The target was the putative Se/S carrier protein-like domain-containing protein from Chloroflexota.

Target sequence: MAKTFSVLLFHTSSHAIRAEKLLEEKGTACKLIPVPRHLSSDCGVCVRVRRQDRDKAEKLLEGAGVEVVEVHDL

Starting nanobody, numbered sequentially rather than by an antibody scheme: QVQLQESGGGLVQAGGSLRLSCAASGSISSDYTLTWYRQAPGKQREWVATMLSSGSTYYASSVEGRFTLSRDNAKNTVYLQMNSLKPEDTAVYYCNLYQDGEDYWGQGTQVTVSS

Every structure and outcome described here was predicted by computer, and none was measured.

## Mutant 1: Y58K/Y98E

Carrying Y58K/Y98E, the binder was predicted to attach far less firmly than the starting design, which served as the template until a mutant bettered it. Binder Tyr58, in CDR2, had rested against target Leu60, and Tyr98, in CDR3, against target Gly27. With both rings exchanged for charged side chains, the binder could not be placed reliably, and neither substitution could be blamed alone.

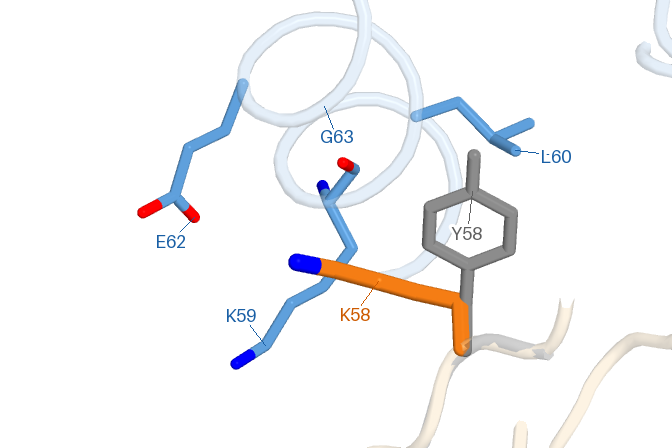
Y58K is overlaid on the template's pose, with the old side chain gray, the new one orange, and target Lys59, Leu60, Glu62 and Gly63 blue. These views use one predicted model apiece and draw its polar contacts as dashes; the discussion ignores those that don't recur across predictions.

## Mutant 2: T33L/L52H

The T33L/L52H change hurt predicted binding severely. In the template, Thr33 of CDR1 hydrogen-bonded to the backbone of target Lys26 and lay against Lys26 and Gly27, while Leu52 of CDR2 also touched that lysine. Both substitutions thus altered the same small patch, but the mutant gave no trustworthy complex in which to inspect it.

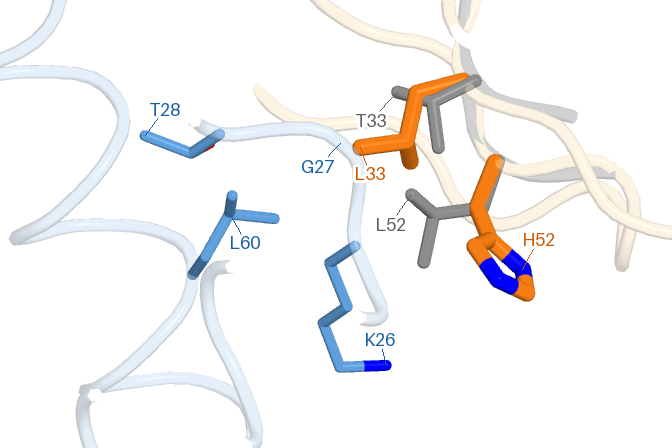
T33L/L52H is shown on the template's pose beside target Lys26, Gly27, Thr28 and Leu60.

## Mutant 3: T33L

Following T33L alone, modelled affinity fell far below the template's, again without a dependable binding mode. This substitution was therefore damaging even without L52H. Leucine is larger than threonine and lacks its hydroxyl, and the added bulk may have fitted poorly so close to the target backbone at Lys26 and Gly27.

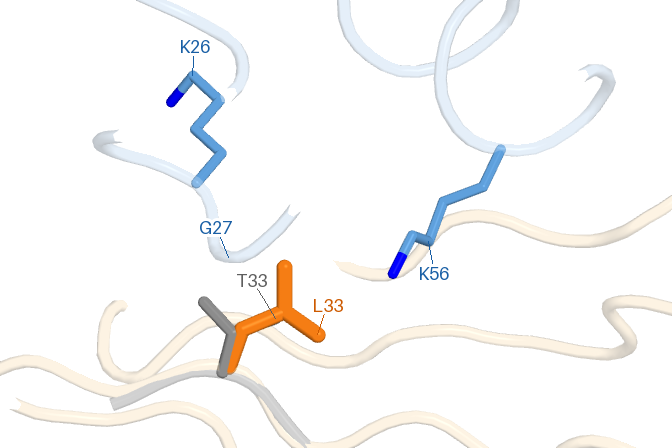
T33L is superimposed on the template's pose near target Lys26, Gly27 and Lys56.

## Mutant 4: T33I/L52A

For T33I/L52A, predicted affinity was sharply down, and the binder's placement was uncertain. Isoleucine kept the branched shape of binder Thr33 but made it larger and nonpolar, while alanine removed most of the side chain with which Leu52 had reached target Lys26. Crowding at position 33 was again plausible, although the pair did not isolate it.

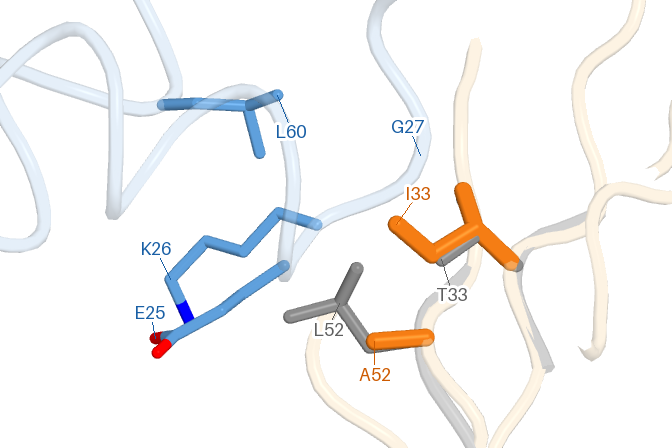
T33I/L52A is laid over the template's pose with target Glu25, Lys26, Gly27 and Leu60.

## Mutant 5: L52Y/D103E

Edited by L52Y/D103E, the binder was expected to bind far more strongly, and this mutant became the template. Where Leu52 had touched only target Lys26, Tyr52 reached both Lys26 and Leu60. A lysine has a long hydrocarbon stem beneath its charge, so it can offer an aromatic ring a useful surface, much as a leucine does.

In CDR3, Asp103 had formed a salt bridge with target Arg50, whereas Glu103 found no consistent partner in this model. Binder Thr33 also lost its contact with target Gly27. The new contacts pointed to the tyrosine as a source of the gain, but the substitutions came together and neither could take sole credit.

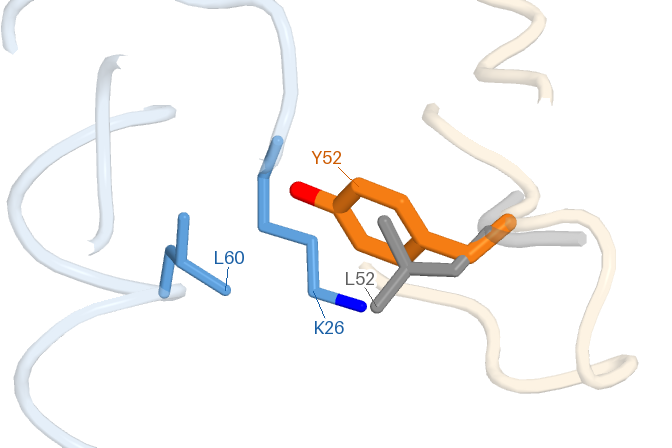
L52Y is shown with target Lys26 and Leu60.

## Mutant 6: Y52R

With Y52R, the binder was predicted to hold the target far less firmly than the new template did. The ring that had spanned target Lys26 and Leu60 was gone, and no reliable arrangement emerged. Arginine would have brought a positive charge close to the target lysine, so repulsion may have compounded the loss of packing.

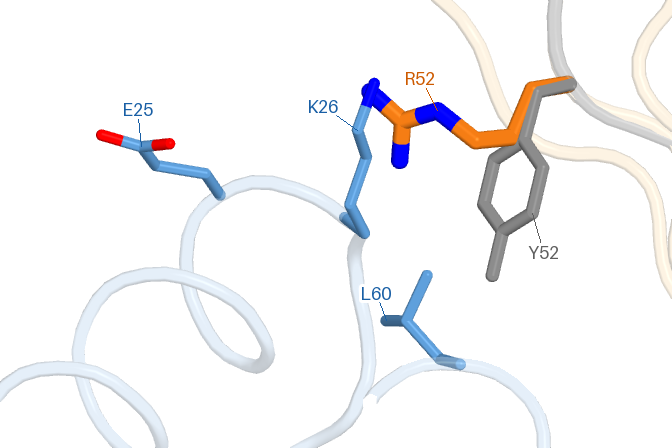
Y52R is overlaid on the template's pose beside target Glu25, Lys26 and Leu60.

## Mutant 7: Y52K

The Y52K substitution hurt computed binding, though less drastically than arginine had. Binder Lys52 still lay against target Lys26 and added a hydrogen bond to the backbone of Glu25, but it no longer reached Leu60. Nearby, binder Thr33 gained packing against target Lys26, and binder Tyr58 traded its contact with target Lys59 for a hydrogen bond to Lys26. The new polar contacts apparently did not make up for losing an uncharged ring, and the template kept Tyr52.

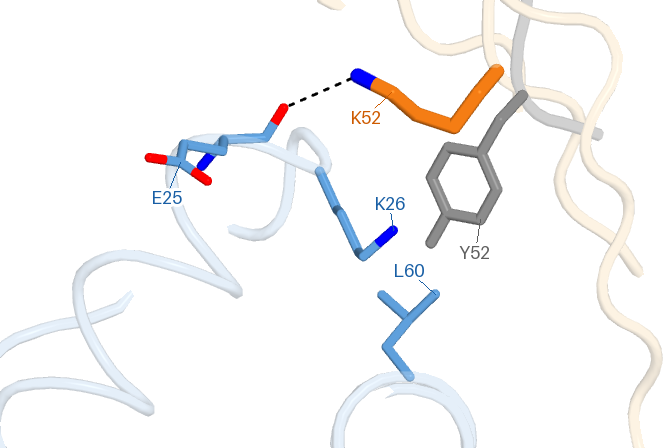
Y52K is shown with target Glu25, Lys26 and Leu60.

## Mutant 8: Y58H/Y98R

Relative to the template, predicted affinity dropped steeply after Y58H/Y98R. Binder Tyr58 had covered target Lys59 and Leu60, and Tyr98 had met target Gly27, but the mutant complex was too uncertain to show what replaced those contacts. An added arginine may have been unwelcome on this lysine-rich surface, although its effect could not be separated from the histidine's.

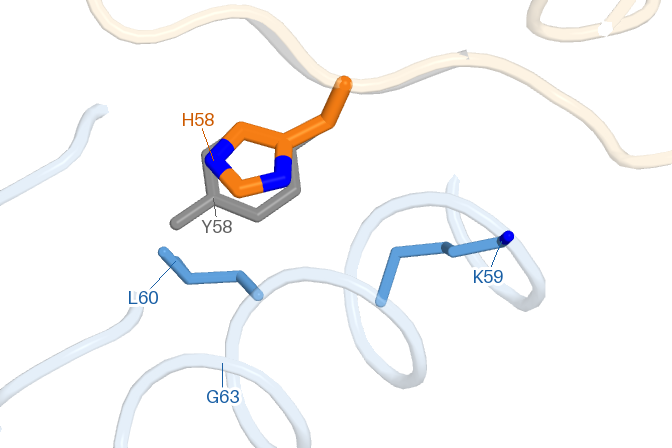
Y58H is placed on the template's pose near target Lys59, Leu60 and Gly63.

## Mutant 9: Y58F

For Y58F, predicted affinity was essentially flat, and the template was retained. Binder Phe58 kept the contacts with target Lys59 and Leu60 and also touched Lys56. Binder Tyr52 gained a hydrogen bond to the backbone of target Lys26 as Thr33 lost its own, and the backbone of binder Tyr59 bonded to target Lys59. Since phenylalanine is tyrosine without the hydroxyl, that group appeared dispensable at position 58.

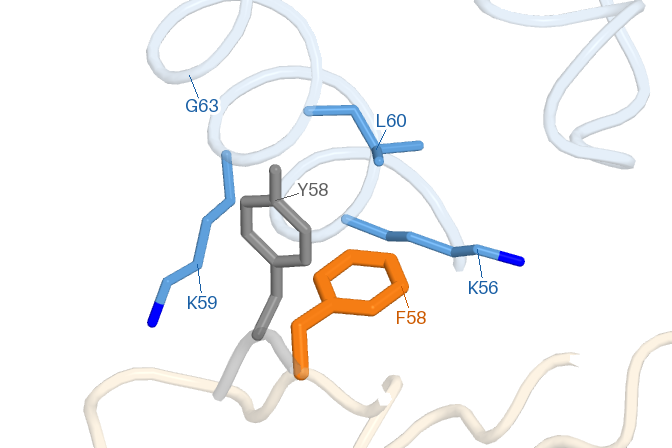
Y58F is shown among target Lys56, Lys59, Leu60 and Gly63.

## Mutant 10: T35Y

Once given T35Y, the binder was expected to bind far less strongly. Thr35, in CDR1, had only grazed target Lys56, and the tyrosine mutant had no convincing fit to the target. A lightly contacting residue does not necessarily have free space around it, and a large ring here probably crowded either the target or the binder's own side chains.

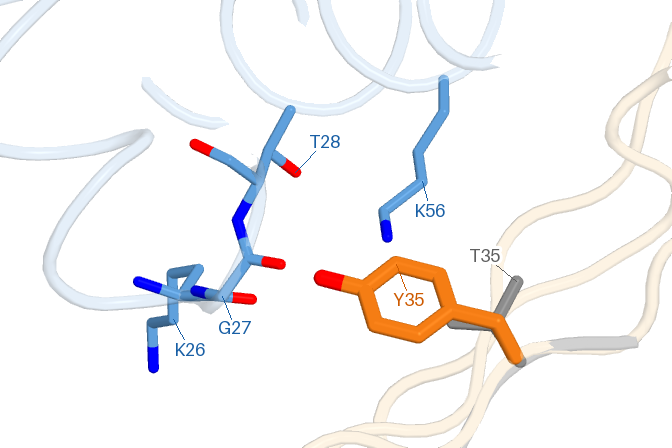
T35Y is superimposed on the template's pose with target Lys26, Gly27, Thr28 and Lys56.

## Mutant 11: T50R/Y59F

Bearing T50R/Y59F, the binder was predicted to attach much more weakly, and its position on the target was unresolved. Both CDR2 residues had made only marginal contact, Thr50 with target Lys56 and Tyr59 with target Lys59. A long, positive arginine beside target Lys56 seemed the likelier problem, but this mutant alone could not establish that.

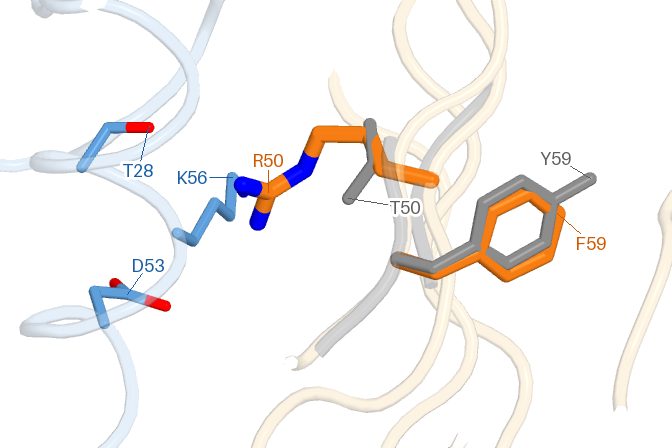
T50R/Y59F is laid over the template's pose near target Thr28, Asp53 and Lys56.

## Mutant 12: T35F/Y52S

The T35F/Y52S change badly hurt modelled binding and left no credible complex. It put another ring at binder position 35, next to target Lys56, while removing the ring at position 52 that had lain across target Lys26 and Leu60. Given the earlier single substitutions at both positions, either change could have contributed.

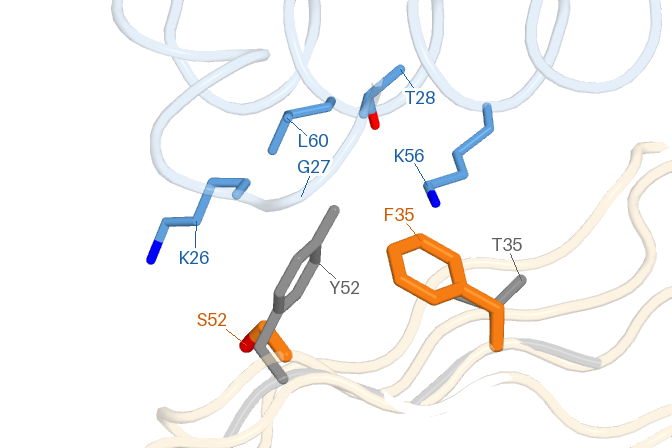
T35F/Y52S is shown on the template's pose with target Lys26, Gly27, Thr28, Lys56 and Leu60.

## Mutant 13: Y58G

Following Y58G, predicted affinity was roughly maintained, and the template stayed unchanged. Glycine has no side chain, so binder position 58 gave up its packing against target Lys59 and Leu60 and made no lasting contact in return. This suggested that the tyrosine had contributed little overall. A contact seen in a structure is not always an important one.

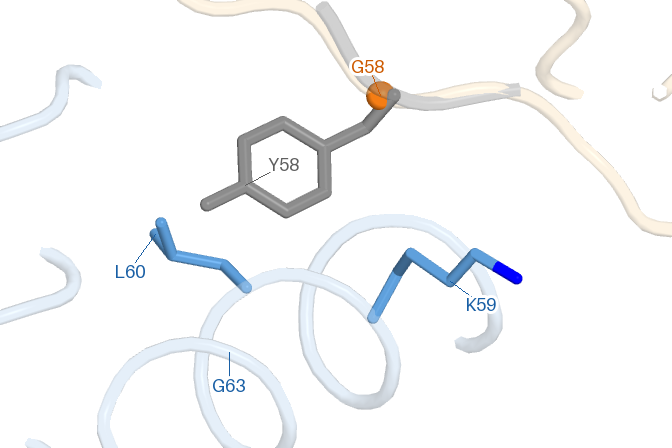
Y58G is shown beside target Lys59, Leu60 and Gly63.

## Mutant 14: Y58M

For Y58M, predicted affinity was up, and Met58 joined Tyr52 and Glu103 in the template. It lay against target Lys59 and Leu60, just as the tyrosine had. The backbone of binder Tyr59 gained a hydrogen bond to target Lys59, and binder Thr33 lost its bond to the backbone of target Lys26.

Both shifts had also accompanied the neutral Y58F, so the contacts alone did not explain the gain. One possibility was that flexible, nonpolar methionine adapted to this surface better than a rigid ring.

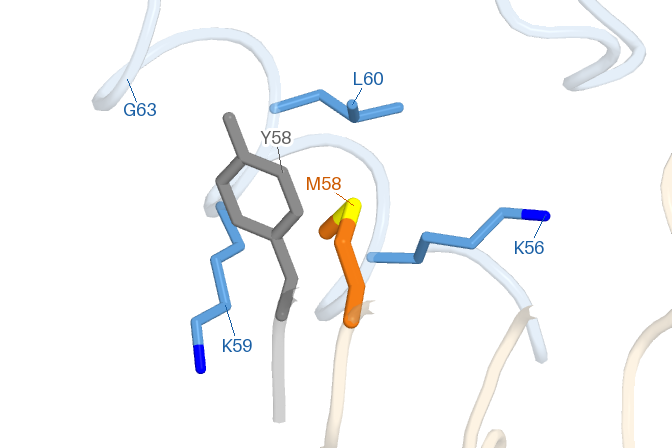
Y58M is shown among target Lys56, Lys59, Leu60 and Gly63.

## Mutant 15: T33K/Y52W

Edited by T33K/Y52W, the binder was expected to bind far less strongly than the Met58 template, and it could not be positioned with confidence. In that template, Thr33 only brushed target Lys26 and Gly27, while Tyr52 leaned on Lys26. Both replacements were larger, and one added a positive charge near the target lysine. The result fitted a size limit at position 33, though tryptophan may have played a part.

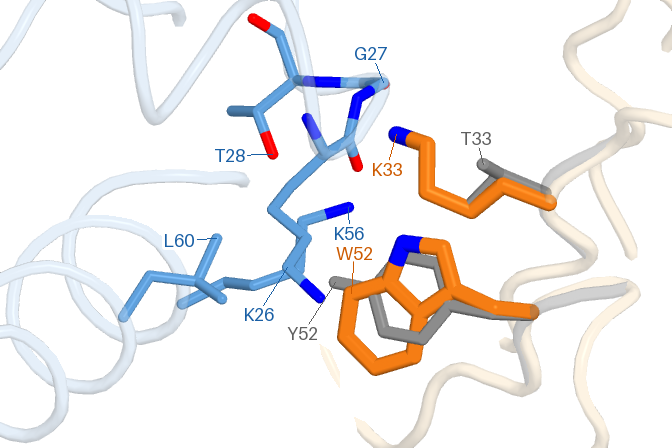
T33K/Y52W is overlaid on the template's pose with target Lys26, Gly27, Thr28, Lys56 and Leu60.

## Mutant 16: T33S/Y98G

Carrying T33S/Y98G, the binder was predicted to attach more firmly, and both substitutions passed into the template. Thr33 had been in slight contact with target Lys26 and Gly27, and Tyr98 had rested on Gly27, but neither Ser33 nor Gly98 touched the target consistently. Binder Gln44 also stopped packing against target Ala2.

Contacts were only lost, so they did not account for the improvement. Smaller side chains may have let the rest of the interface settle more comfortably, but the share due to each substitution was unknown.

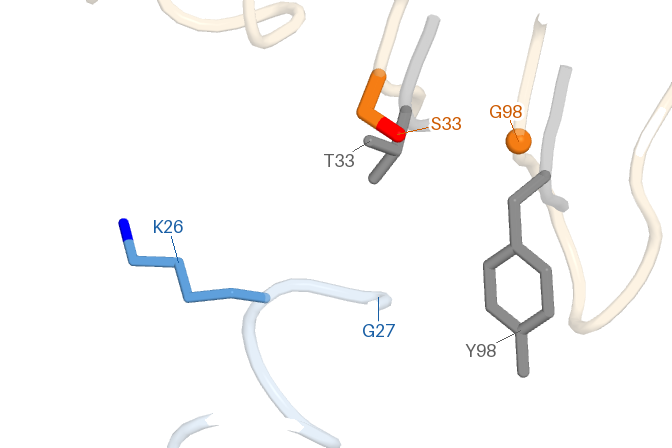
T33S/Y98G is shown with target Lys26 and Gly27.

## Mutant 17: E103D

The E103D change, which restored the starting residue, hurt predicted binding and was not kept. In the current template, Glu103 formed a salt bridge with target Arg50, whereas Asp103 made no stable contact. The two acids share a charge, but aspartate is one methylene shorter. Because it had reached Arg50 in the starting design, the value of the extra length probably depended on the surrounding substitutions.

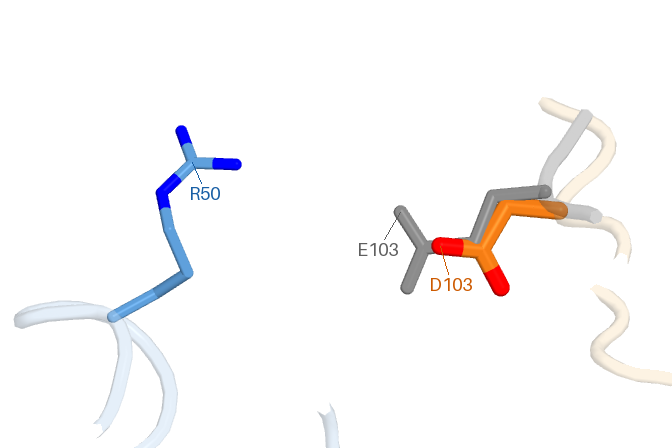
E103D is shown with target Arg50.

## Mutant 18: Y59F

After Y59F, computed affinity stayed about level with that of the template, which kept Tyr59. Both residues hydrogen-bonded to target Lys59 through the binder's backbone, an interaction that needs no side-chain hydroxyl. This strengthened the suspicion that T50R had caused the loss in mutant 11, although the templates differed.

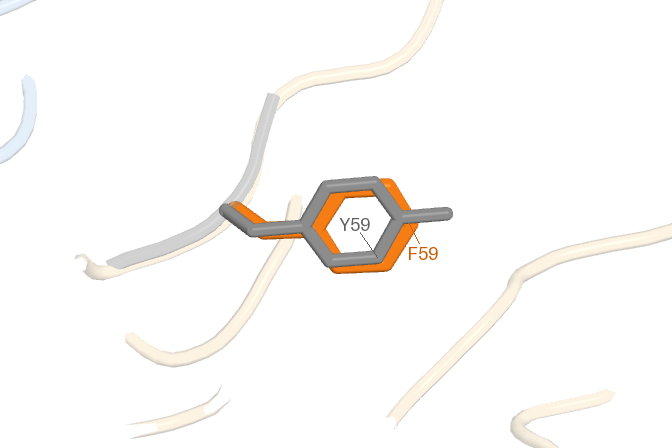
Y59F is shown alone, with no target residue near enough to be drawn.

## The final design and what the predictions favored

The best design was mutant 16, which carried T33S/L52Y/Y58M/Y98G/D103E. Its interface was modelled with confidence, and it was predicted to bind far better than the starting nanobody.

Final sequence: QVQLQESGGGLVQAGGSLRLSCAASGSISSDYSLTWYRQAPGKQREWVATMYSSGSTMYASSVEGRFTLSRDNAKNTVYLQMNSLKPEDTAVYYCNLGQDGEEYWGQGTQVTVSS

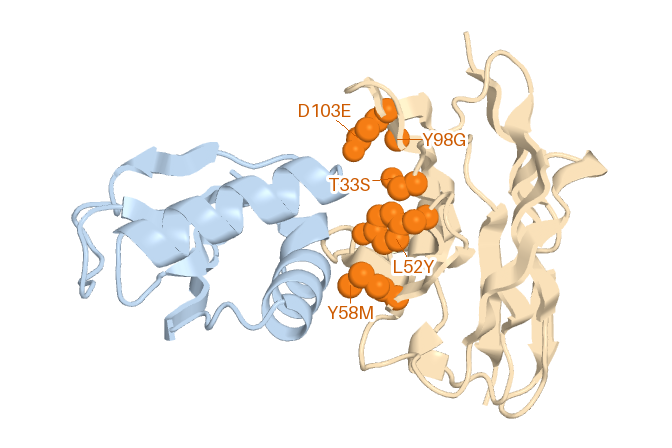
The whole final complex is shown with the target pale blue, the binder pale orange and the side chains that differ from the start as orange spheres.

Much of the modelled interface rested on framework residues that were never varied. Binder Tyr37 lay against target Gln52 and Asp53 and hydrogen-bonded to the latter. Binder Trp47 covered target Asp55, Lys56 and Lys59 and made a backbone-to-backbone hydrogen bond with Gln52. Around these rings, binder Gln44 bonded to the backbone of target Lys3, binder Arg45 bonded to target Gln52, and binder Glu64 formed a salt bridge with target Lys59.

In the CDRs, the predictions favored uncharged packing against the target's lysines and Leu60, with tyrosine at binder position 52 beside Lys26 and methionine at 58 across Lys59 and Leu60. In the final setting they preferred glutamate to aspartate at 103, opposite target Arg50. Binder position 59 worked through its backbone and accepted either tyrosine or phenylalanine. Small residues were favored at 33 and 98, at least as the serine and glycine pair, and threonine was best left at 35 and 50.

The predictions argued against larger side chains at binder position 33, aromatic rings at 35, and positive charge at 52 and probably 50. Overall, they favored meeting this positively charged surface with nonpolar packing and well-placed acids, while keeping bulk low around target Gly27.